# Editing a minibinder against sulfopyruvate decarboxylase subunit alpha

A tyrosine at the end of a helix marks this site on the alpha subunit of sulfopyruvate decarboxylase from Actinomycetota. Nearby runs a helix rich in glycine and alanine, and a 72-residue minibinder spans both features. All structures and binding effects described here come from computation, not measurement.

Target sequence: MAGSNAYTDAAVAGVLDWEPELLVHVPSSHAAPLIRAFEQAGTPSVLANREEEAVGIAGGAALAGRRALIVMQDNGFGNALTALTTFAKAYHVGLPVLANTRGGLGEYNAMIHEFSAAVPALLTAAGIHHTPLGPHVSPEAWRVTTRDLCRTAAMTRRPMVALLDLLHPAIELRPEEAAR

Starting binder sequence: MILFKFTDLETGEEKIYSASLVEGAFIRAMKIFDPSLTDEQAEEKYKEEFRKHLEKAKEAGLDPDVDLEVID

Backbone model:
Amino acid sequence: MAGSNAYTDAAVAGVLDWEPELLVHVPSSHAAPLIRAFEQAGTPSVLANREEEAVGIAGGAALAGRRALIVMQDNGFGNALTALTTFAKAYHVGLPVLANTRGGLGEYNAMIHEFSAAVPALLTAAGIHHTPLGPHVSPEAWRVTTRDLCRTAAMTRRPMVALLDLLHPAIELRPEEAAR
Amino acid sequence: MILFKFTDLETGEEKIYSASLVEGAFIRAMKIFDPSLTDEQAEEKYKEEFRKHLEKAKEAGLDPDVDLEVID
């Protein structure tokens, strides 16, 4: 399957260990394989128009005791931070977020670089827990981290973010293809 | 429109905030899990769930300086 690899599979498996009841996503071509995998596993999904709306939809589900995951692009925090702070943090709403990263070396879109590079610092300044996932940790570590991100966000009633480097060549290609 | 009242437990000061920024998204969330709800029913449902959520958060010790309630 195009786009399938051990890291993406592990990230999905980790979230599925938590048994999500809703996936809320904002379109991102780079996260499309991740979103398809959740849908193929039977997770109900909803498309949000903007990241602020995604926080509201997933947050509303969480208020009702449902397990909801947000999937979006890292630069989407420009649209989401107000809702993540003034709603999710302020009212203690558990919201796990998987965000695919942009703006790294090799990033082809000049418009993305500045904001995406700032995202980790912005999340730190907002007091939002975030952890990077890239090719330097094993696929098993991706699974454990995404599972525990979801569980901890729900348990501690706060937003928590995993920043996924889905564009790295070692992650985008299957292991045998990446050896080239 | 949904209003939240914060009461500072040390001073007794009250502040009222609006959640209108995301209110439509809350209504949509309720209807995802129960599509038979009208908008008015979904509004009443999410207010109830929000109150229950705040009570559970307070019981878990996550209410450091204010008492939160949903007001109509």

The tyrosine is target Y91, surrounded at the start by binder F4, F6, F50, L54 and L68. The binder's first helix lies along target G56, I57 and G60, while its second helix and the following loop reach target L63 and H92. Each variant is compared with the baseline, the best design so far, beginning with this one.

## A25Y/F50Q/K56D

The A25Y/F50Q/K56D variant is predicted to bind the target worse. It yields no reliable bound structure, so only the old contacts offer clues. Binder A25 sits against target G56 and I57, where tyrosine may not fit, and F50Q removes a ring from among target L63, F87 and Y91. Binder K56 only grazes target R157. Crowding and lost hydrophobic contact are both plausible, and the baseline stays.

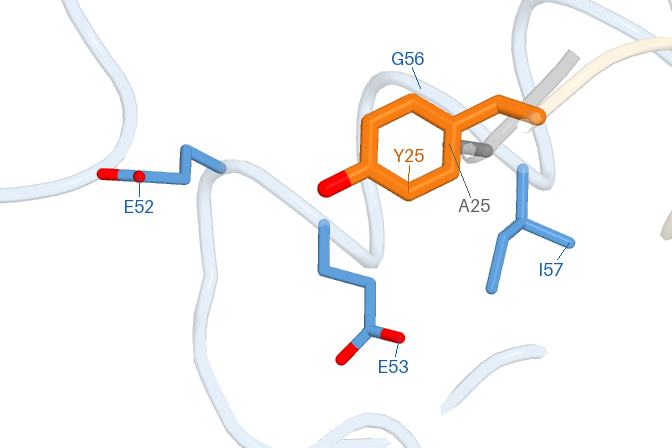
A25Y near target E52, E53, G56 and I57, with the old side chain gray, the new one orange and target residues blue. Only one of the repeated predictions is pictured each time, with dashes for its possible hydrogen bonds; the text counts only contacts that most of the models share.

## F26N/A29N

As for F26N/A29N, the binder ends up with far worse predicted binding, and neither edit is kept. In the baseline's first helix, F26 covers target G56, G60, L63 and F87, and A29 meets target I57 and G60. The variant cannot be placed with confidence, but burying polar amides on this largely nonpolar surface probably strips them of water without supplying hydrogen-bond partners.

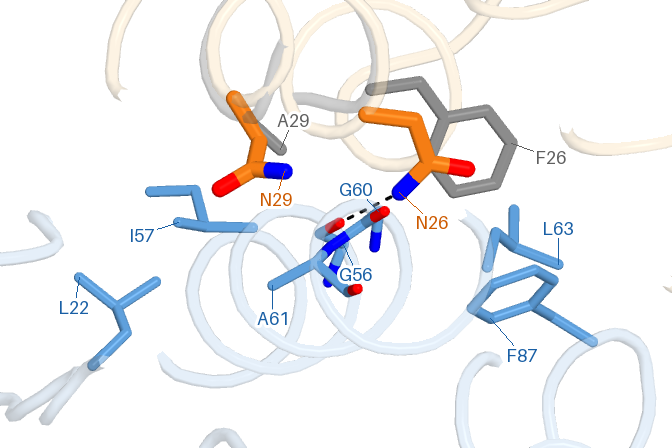
F26N/A29N with target G56, I57, G60, L63 and F87.

## F4L/L54F

Incorporating F4L/L54F leaves predicted affinity about the same. Binder position 4, on the first strand, and position 54, on the second helix, touch target Y91 before and after, and binder D63 adds a hydrogen bond to target H92. The tyrosine's surroundings seem to tolerate exchanged hydrophobic side chains, although opposing effects could cancel. The baseline is unchanged.

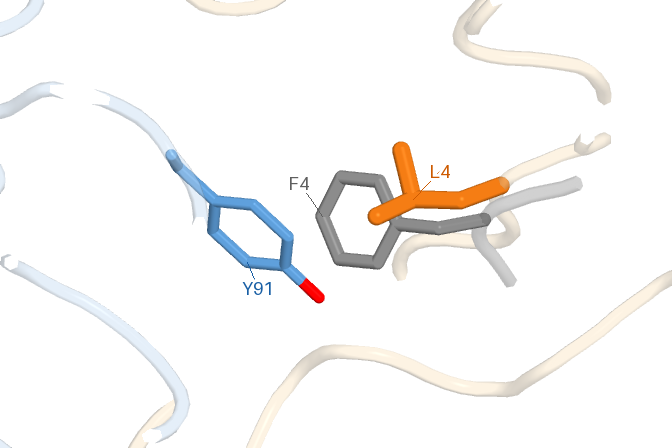
F4L beside target Y91.

## F4A/E49K

The F4A/E49K variant binds worse in the prediction and is set aside. Its bound position is uncertain. Alanine is probably too short to replace binder F4 against target Y91, while E49K reverses a charge on the second helix beside target A64. Either edit could contribute.

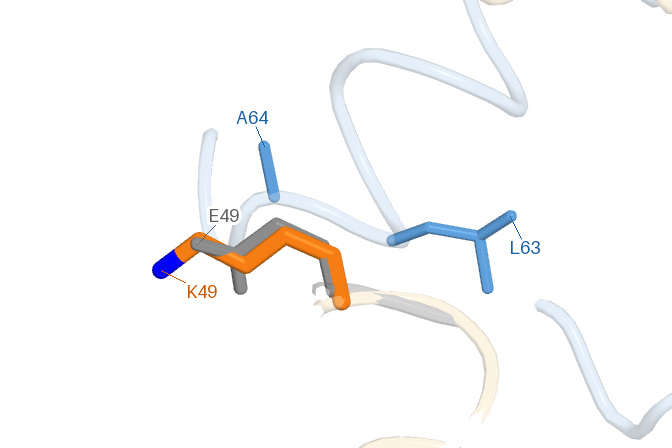
E49K beside target L63 and A64.

## A29S/M30L/A57P

With A29S/M30L/A57P, computed binding ends up worse, so the start remains the baseline. There, binder A29 and M30 lie along the target helix bearing G60, and binder A57 meets target H92. No dependable structure shows what replaces these contacts. Serine may be too polar for its spot, branched leucine may fit differently from methionine, and proline may disrupt the second helix.

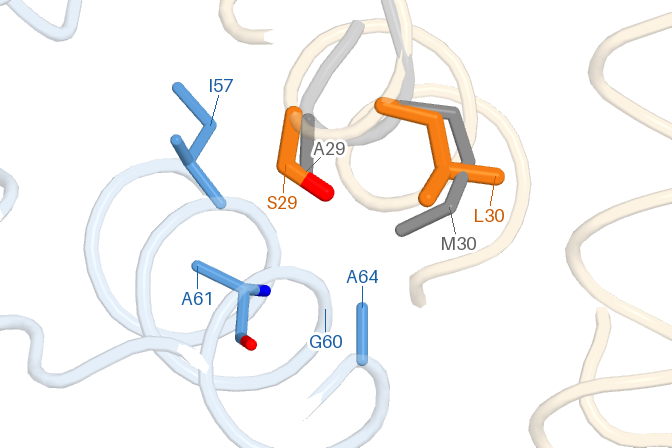
A29S/M30L with target I57, G60, A61 and A64.

## A25G/F26V/L68V

Incorporating A25G/F26V/L68V greatly boosts predicted affinity. Binder G25 only brushes target G56 and I57, where alanine rested. Binder V26 gives up the ring's reach to target L63 and F87 but stays against G56 and G60, now with a hydrogen bond between its backbone and that of G56. Binder V68 keeps the contact with target Y91.

Elsewhere, binder L21 gains target T82 and A83, and binder V22 gains target F87. Glycines leave the target backbone exposed, so smaller side chains opposite them may let the helices settle closer. No edit is isolated, and all three enter the baseline.

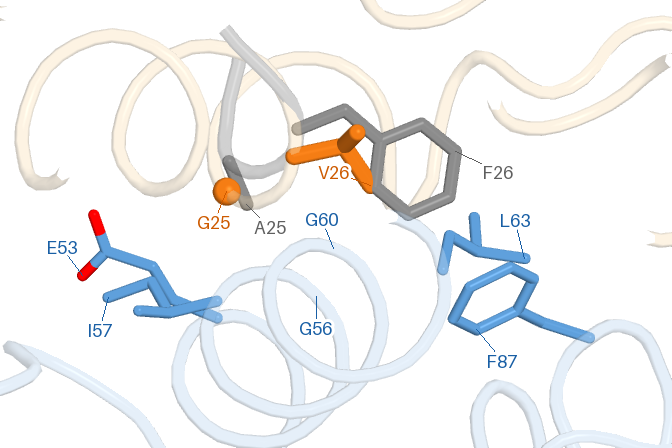
A25G/F26V with target G56, I57, G60, L63 and F87.

## V26L/D63F

The V26L/D63F variant is predicted to bind far better and becomes the baseline. Binder L26 lightly touches a wider patch, target G56, G59, G60, L63 and F87, without valine's backbone hydrogen bond. In the binder loop, F63 trades aspartate's hydrogen bond to target H92 for ring contact with both Y91 and H92.

Binder L62 gains a backbone hydrogen bond to target H92, while binder M30 and Y46 lose target A64 and L63, respectively. Covering two neighbouring target rings with phenylalanine is a plausible source of the gain, though L26 may share the credit.

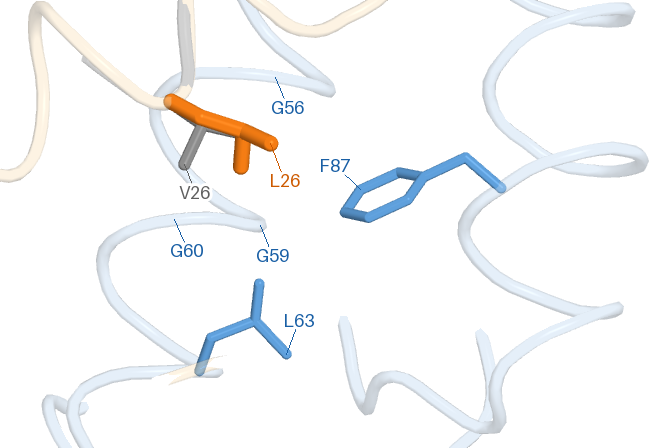
V26L with target G56, G59, G60, L63 and F87.

## E49K/F63L

As for E49K/F63L, modelled binding ends up far worse, and the baseline holds. Binder K49 meets target L63 and A64 just as glutamate does. Binder L63 keeps target H92 but no longer reaches Y91. Binder L54 picks up that tyrosine, and binder L21 loses target E52. The missing ring is the more visible explanation, but the charge reversal cannot be excluded.

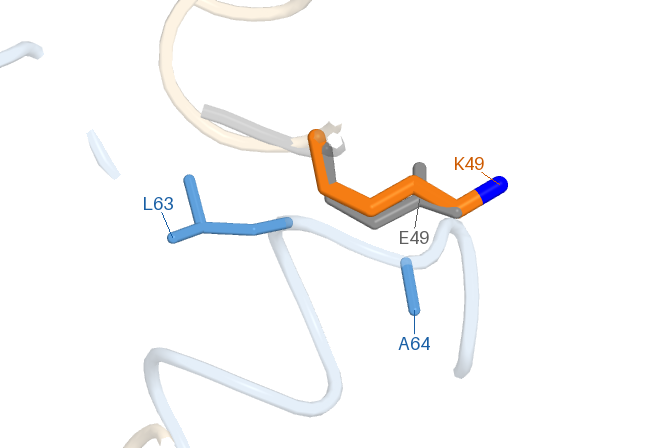
E49K with target L63 and A64.

## F4D/V22L/F63L

Incorporating F4D/V22L/F63L reduces expected affinity, and none of the edits carries forward. Binder positions 4, 6 and 63 all lose their hold on target Y91. Binder L22 keeps target F87 and exchanges G56 for E52 and V55, with a backbone hydrogen bond to E52. Binder L21 shifts from target T82 and A83 to R50 and E53, and binder L26 gains a backbone hydrogen bond to target G56. These new contacts apparently fail to offset the losses.

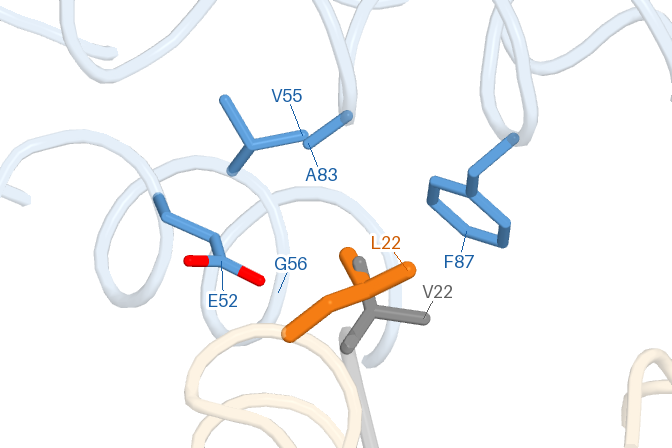
V22L among target E52, V55, G56, A83 and F87.

## L21D/F63L

The L21D/F63L variant is computed to bind far worse and is dropped. Binder L21 lies against target E52, T82 and A83, whereas D21 merely skims T82, and its negative charge may be repelled by E52. Target Y91 also loses binder positions 4 and 63. New contacts from binder V22 to target A83 and binder L54 to target Y91 seem too little to compensate.

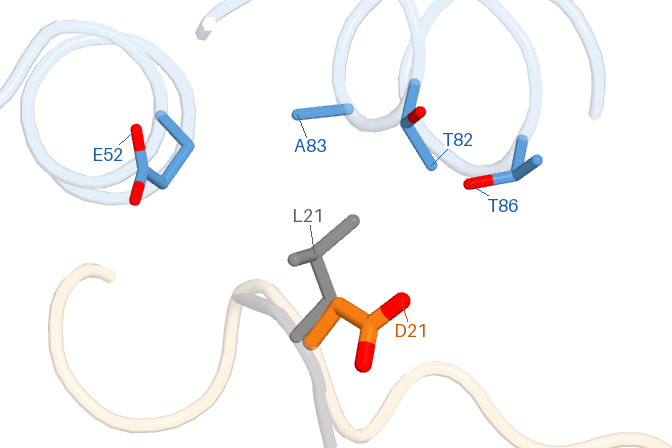
L21D near target E52, T82, A83 and T86.

## F33W/E49I/F63N

With F33W/E49I/F63N, the binder ends up far weaker in the prediction, leaving the baseline in place. Binder W33 retains target L22, A61 and R66 and adds E21, while binder I49 keeps glutamate's neighbours. Binder N63 hydrogen-bonds to target H92 but leaves Y91. Binder L62 also loses its backbone bond to H92, and binder H53 loses target V93. The losses cluster near the binder loop, suggesting that a polar contact there is a poor substitute for a ring.

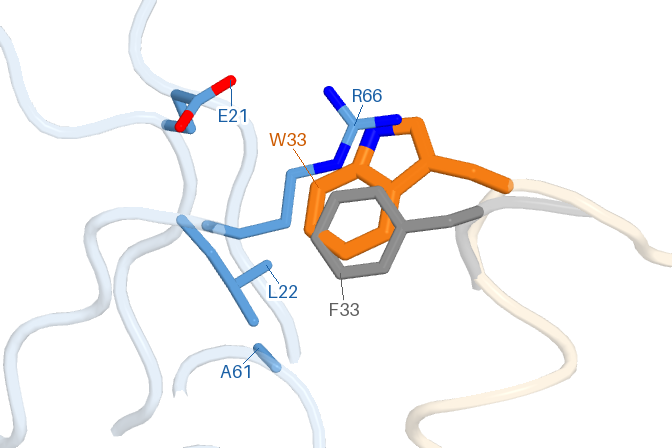
F33W among target E21, L22, A61 and R66.

## F4L/Y46I

Incorporating F4L/Y46I raises predicted affinity, and both edits join the baseline. Binder L4 preserves the contact with target Y91. On the second helix, Y46 has no consistent target partner, whereas I46 rests on target G60 and L63, which binder M30 and E49 respectively release. A compact hydrophobic side chain may suit this shallow surface. Since F4L also appears in a neutral variant, Y46I is the likelier contributor, though it is never tested alone.

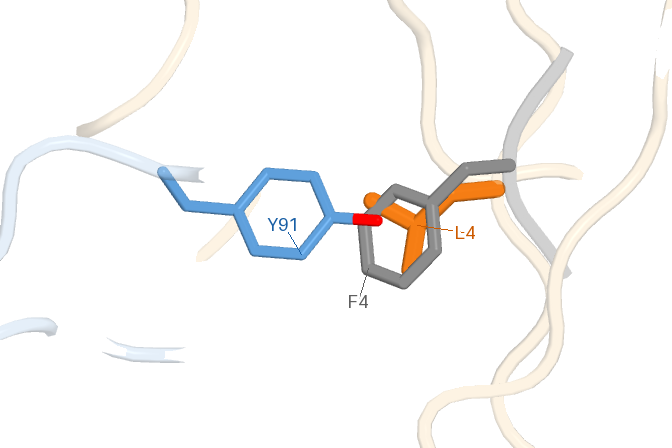
F4L next to target Y91.

## Y17M/L21I/L62G

The Y17M/L21I/L62G variant is predicted to bind about as well as the baseline, which stays. Binder position 17 only grazes target Y91 with either side chain. Binder I21 keeps target T82 and A83 but loses E52. Binder G62 gives up leucine's contacts with target H92 and R157 yet retains the backbone hydrogen bond to H92, which binder A57 now touches. The backbone may therefore matter more than the side chain at position 62.

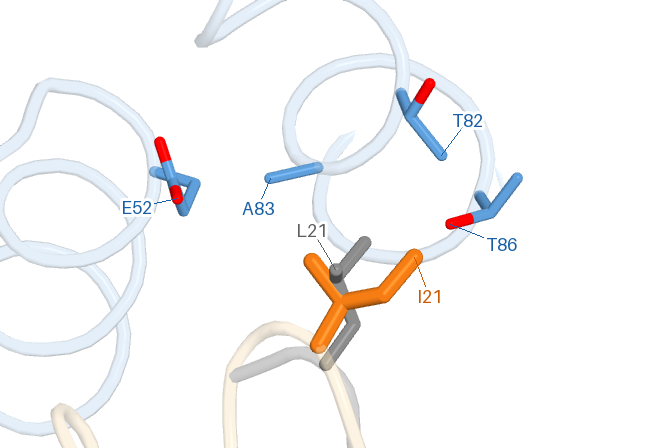
L21I with target E52, T82, A83 and T86.

## F33Y/F63M

As for F33Y/F63M, computed binding ends up worse, and neither edit is kept. Binder Y33 holds target A61 and R66 but loses L22, perhaps because accommodating the hydroxyl shifts the ring. Binder M63 touches target H92 without reaching Y91, although binder L54 gains that contact. As with leucine, hydrophobicity alone seems insufficient at position 63.

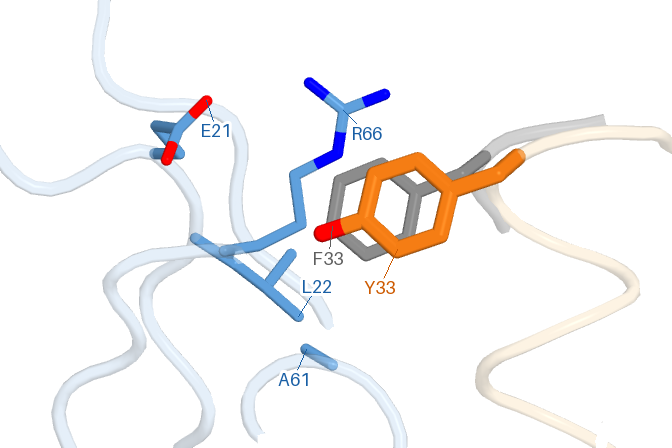
F33Y with target E21, L22, A61 and R66.

## L4D/E49Q

Incorporating L4D/E49Q sharply reduces predicted affinity, so the baseline stands. Binder D4 makes no lasting target contact, binder F6 also leaves target Y91, and binder L21 loses target T82 and A83. Binder Q49 keeps target A64 and adds L63, while binder M30 and L54 gain target G60 and Y91, respectively. The same losses accompany the earlier aspartate at position 4, suggesting that a charge disturbs this hydrophobic cluster.

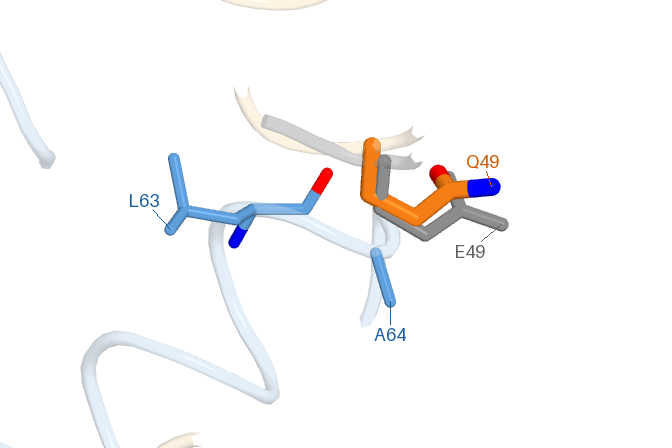
E49Q beside target L63 and A64.

## L21F/F33Y

The L21F/F33Y variant is expected to bind worse and is not carried forward. Binder F21 keeps target T82 and A83, exchanging E52 for T86 and F87. Binder Y33 again loses target L22, while binder R28 lies closer against target E53. Both variants containing F33Y fall behind, which casts suspicion on the hydroxyl, but the contacts do not settle whether the larger residue at 21 helps or hurts.

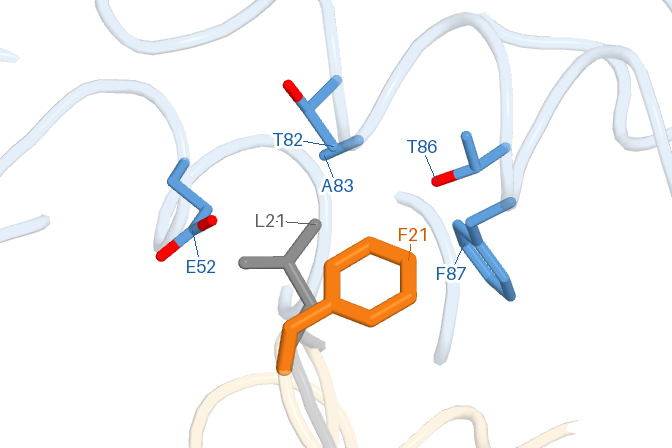
L21F among target E52, T82, A83, T86 and F87.

## The resulting design

The best design overall is the F4L/Y46I variant, which carries F4L/A25G/F26L/Y46I/D63F/L68V relative to the start. It is predicted to bind far better than the start, with a confidently modelled interface.

Final binder sequence: MILLKFTDLETGEEKIYSASLVEGGLIRAMKIFDPSLTDEQAEEKIKEEFRKHLEKAKEAGLFPDVDVEVID

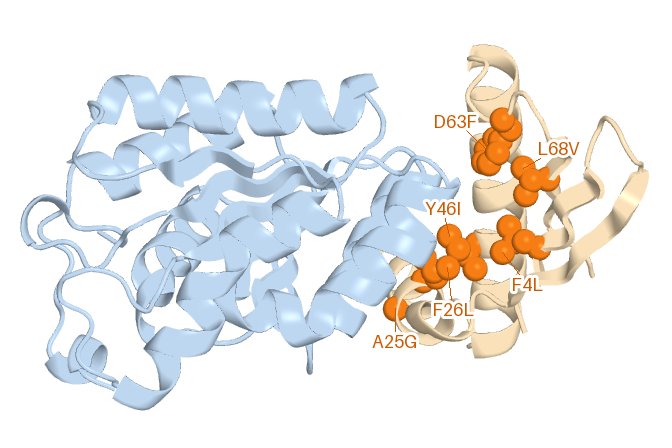
The whole final complex, with the target pale blue, the binder pale orange and side chains that differ from the start as orange spheres.

## What this target wants from a binder

The predictions favor a hydrophobic enclosure for target Y91, built from binder L4, F6, F50 and F63. Position 4 accepts leucine or phenylalanine. At 63, only phenylalanine among the residues tried spans target Y91 and H92, and every variant replacing it fares worse, always alongside other edits. Hydrogen bonds from binder H53 and the backbone of position 62 border this cluster.

Along target G56 and G60, the predictions favor small residues at binder 25 and 29, with aliphatic ones at 22, 26 and 46. In the final design, binder L26 touches target F87 and forms a backbone hydrogen bond with G56. Leucine or isoleucine suits binder 21 beside target T82 and A83, and phenylalanine suits binder 33 beside target L22. Binder R28, never edited, supplies a salt bridge to target E53 and a hydrogen bond to the backbone of target L47.

With the caveat that these edits come in combinations, the predictions argue against aspartate at binder 4 or 21, polar side chains at 26, 29 or 50, tyrosine at 25 or 33, and loss of the ring at 63.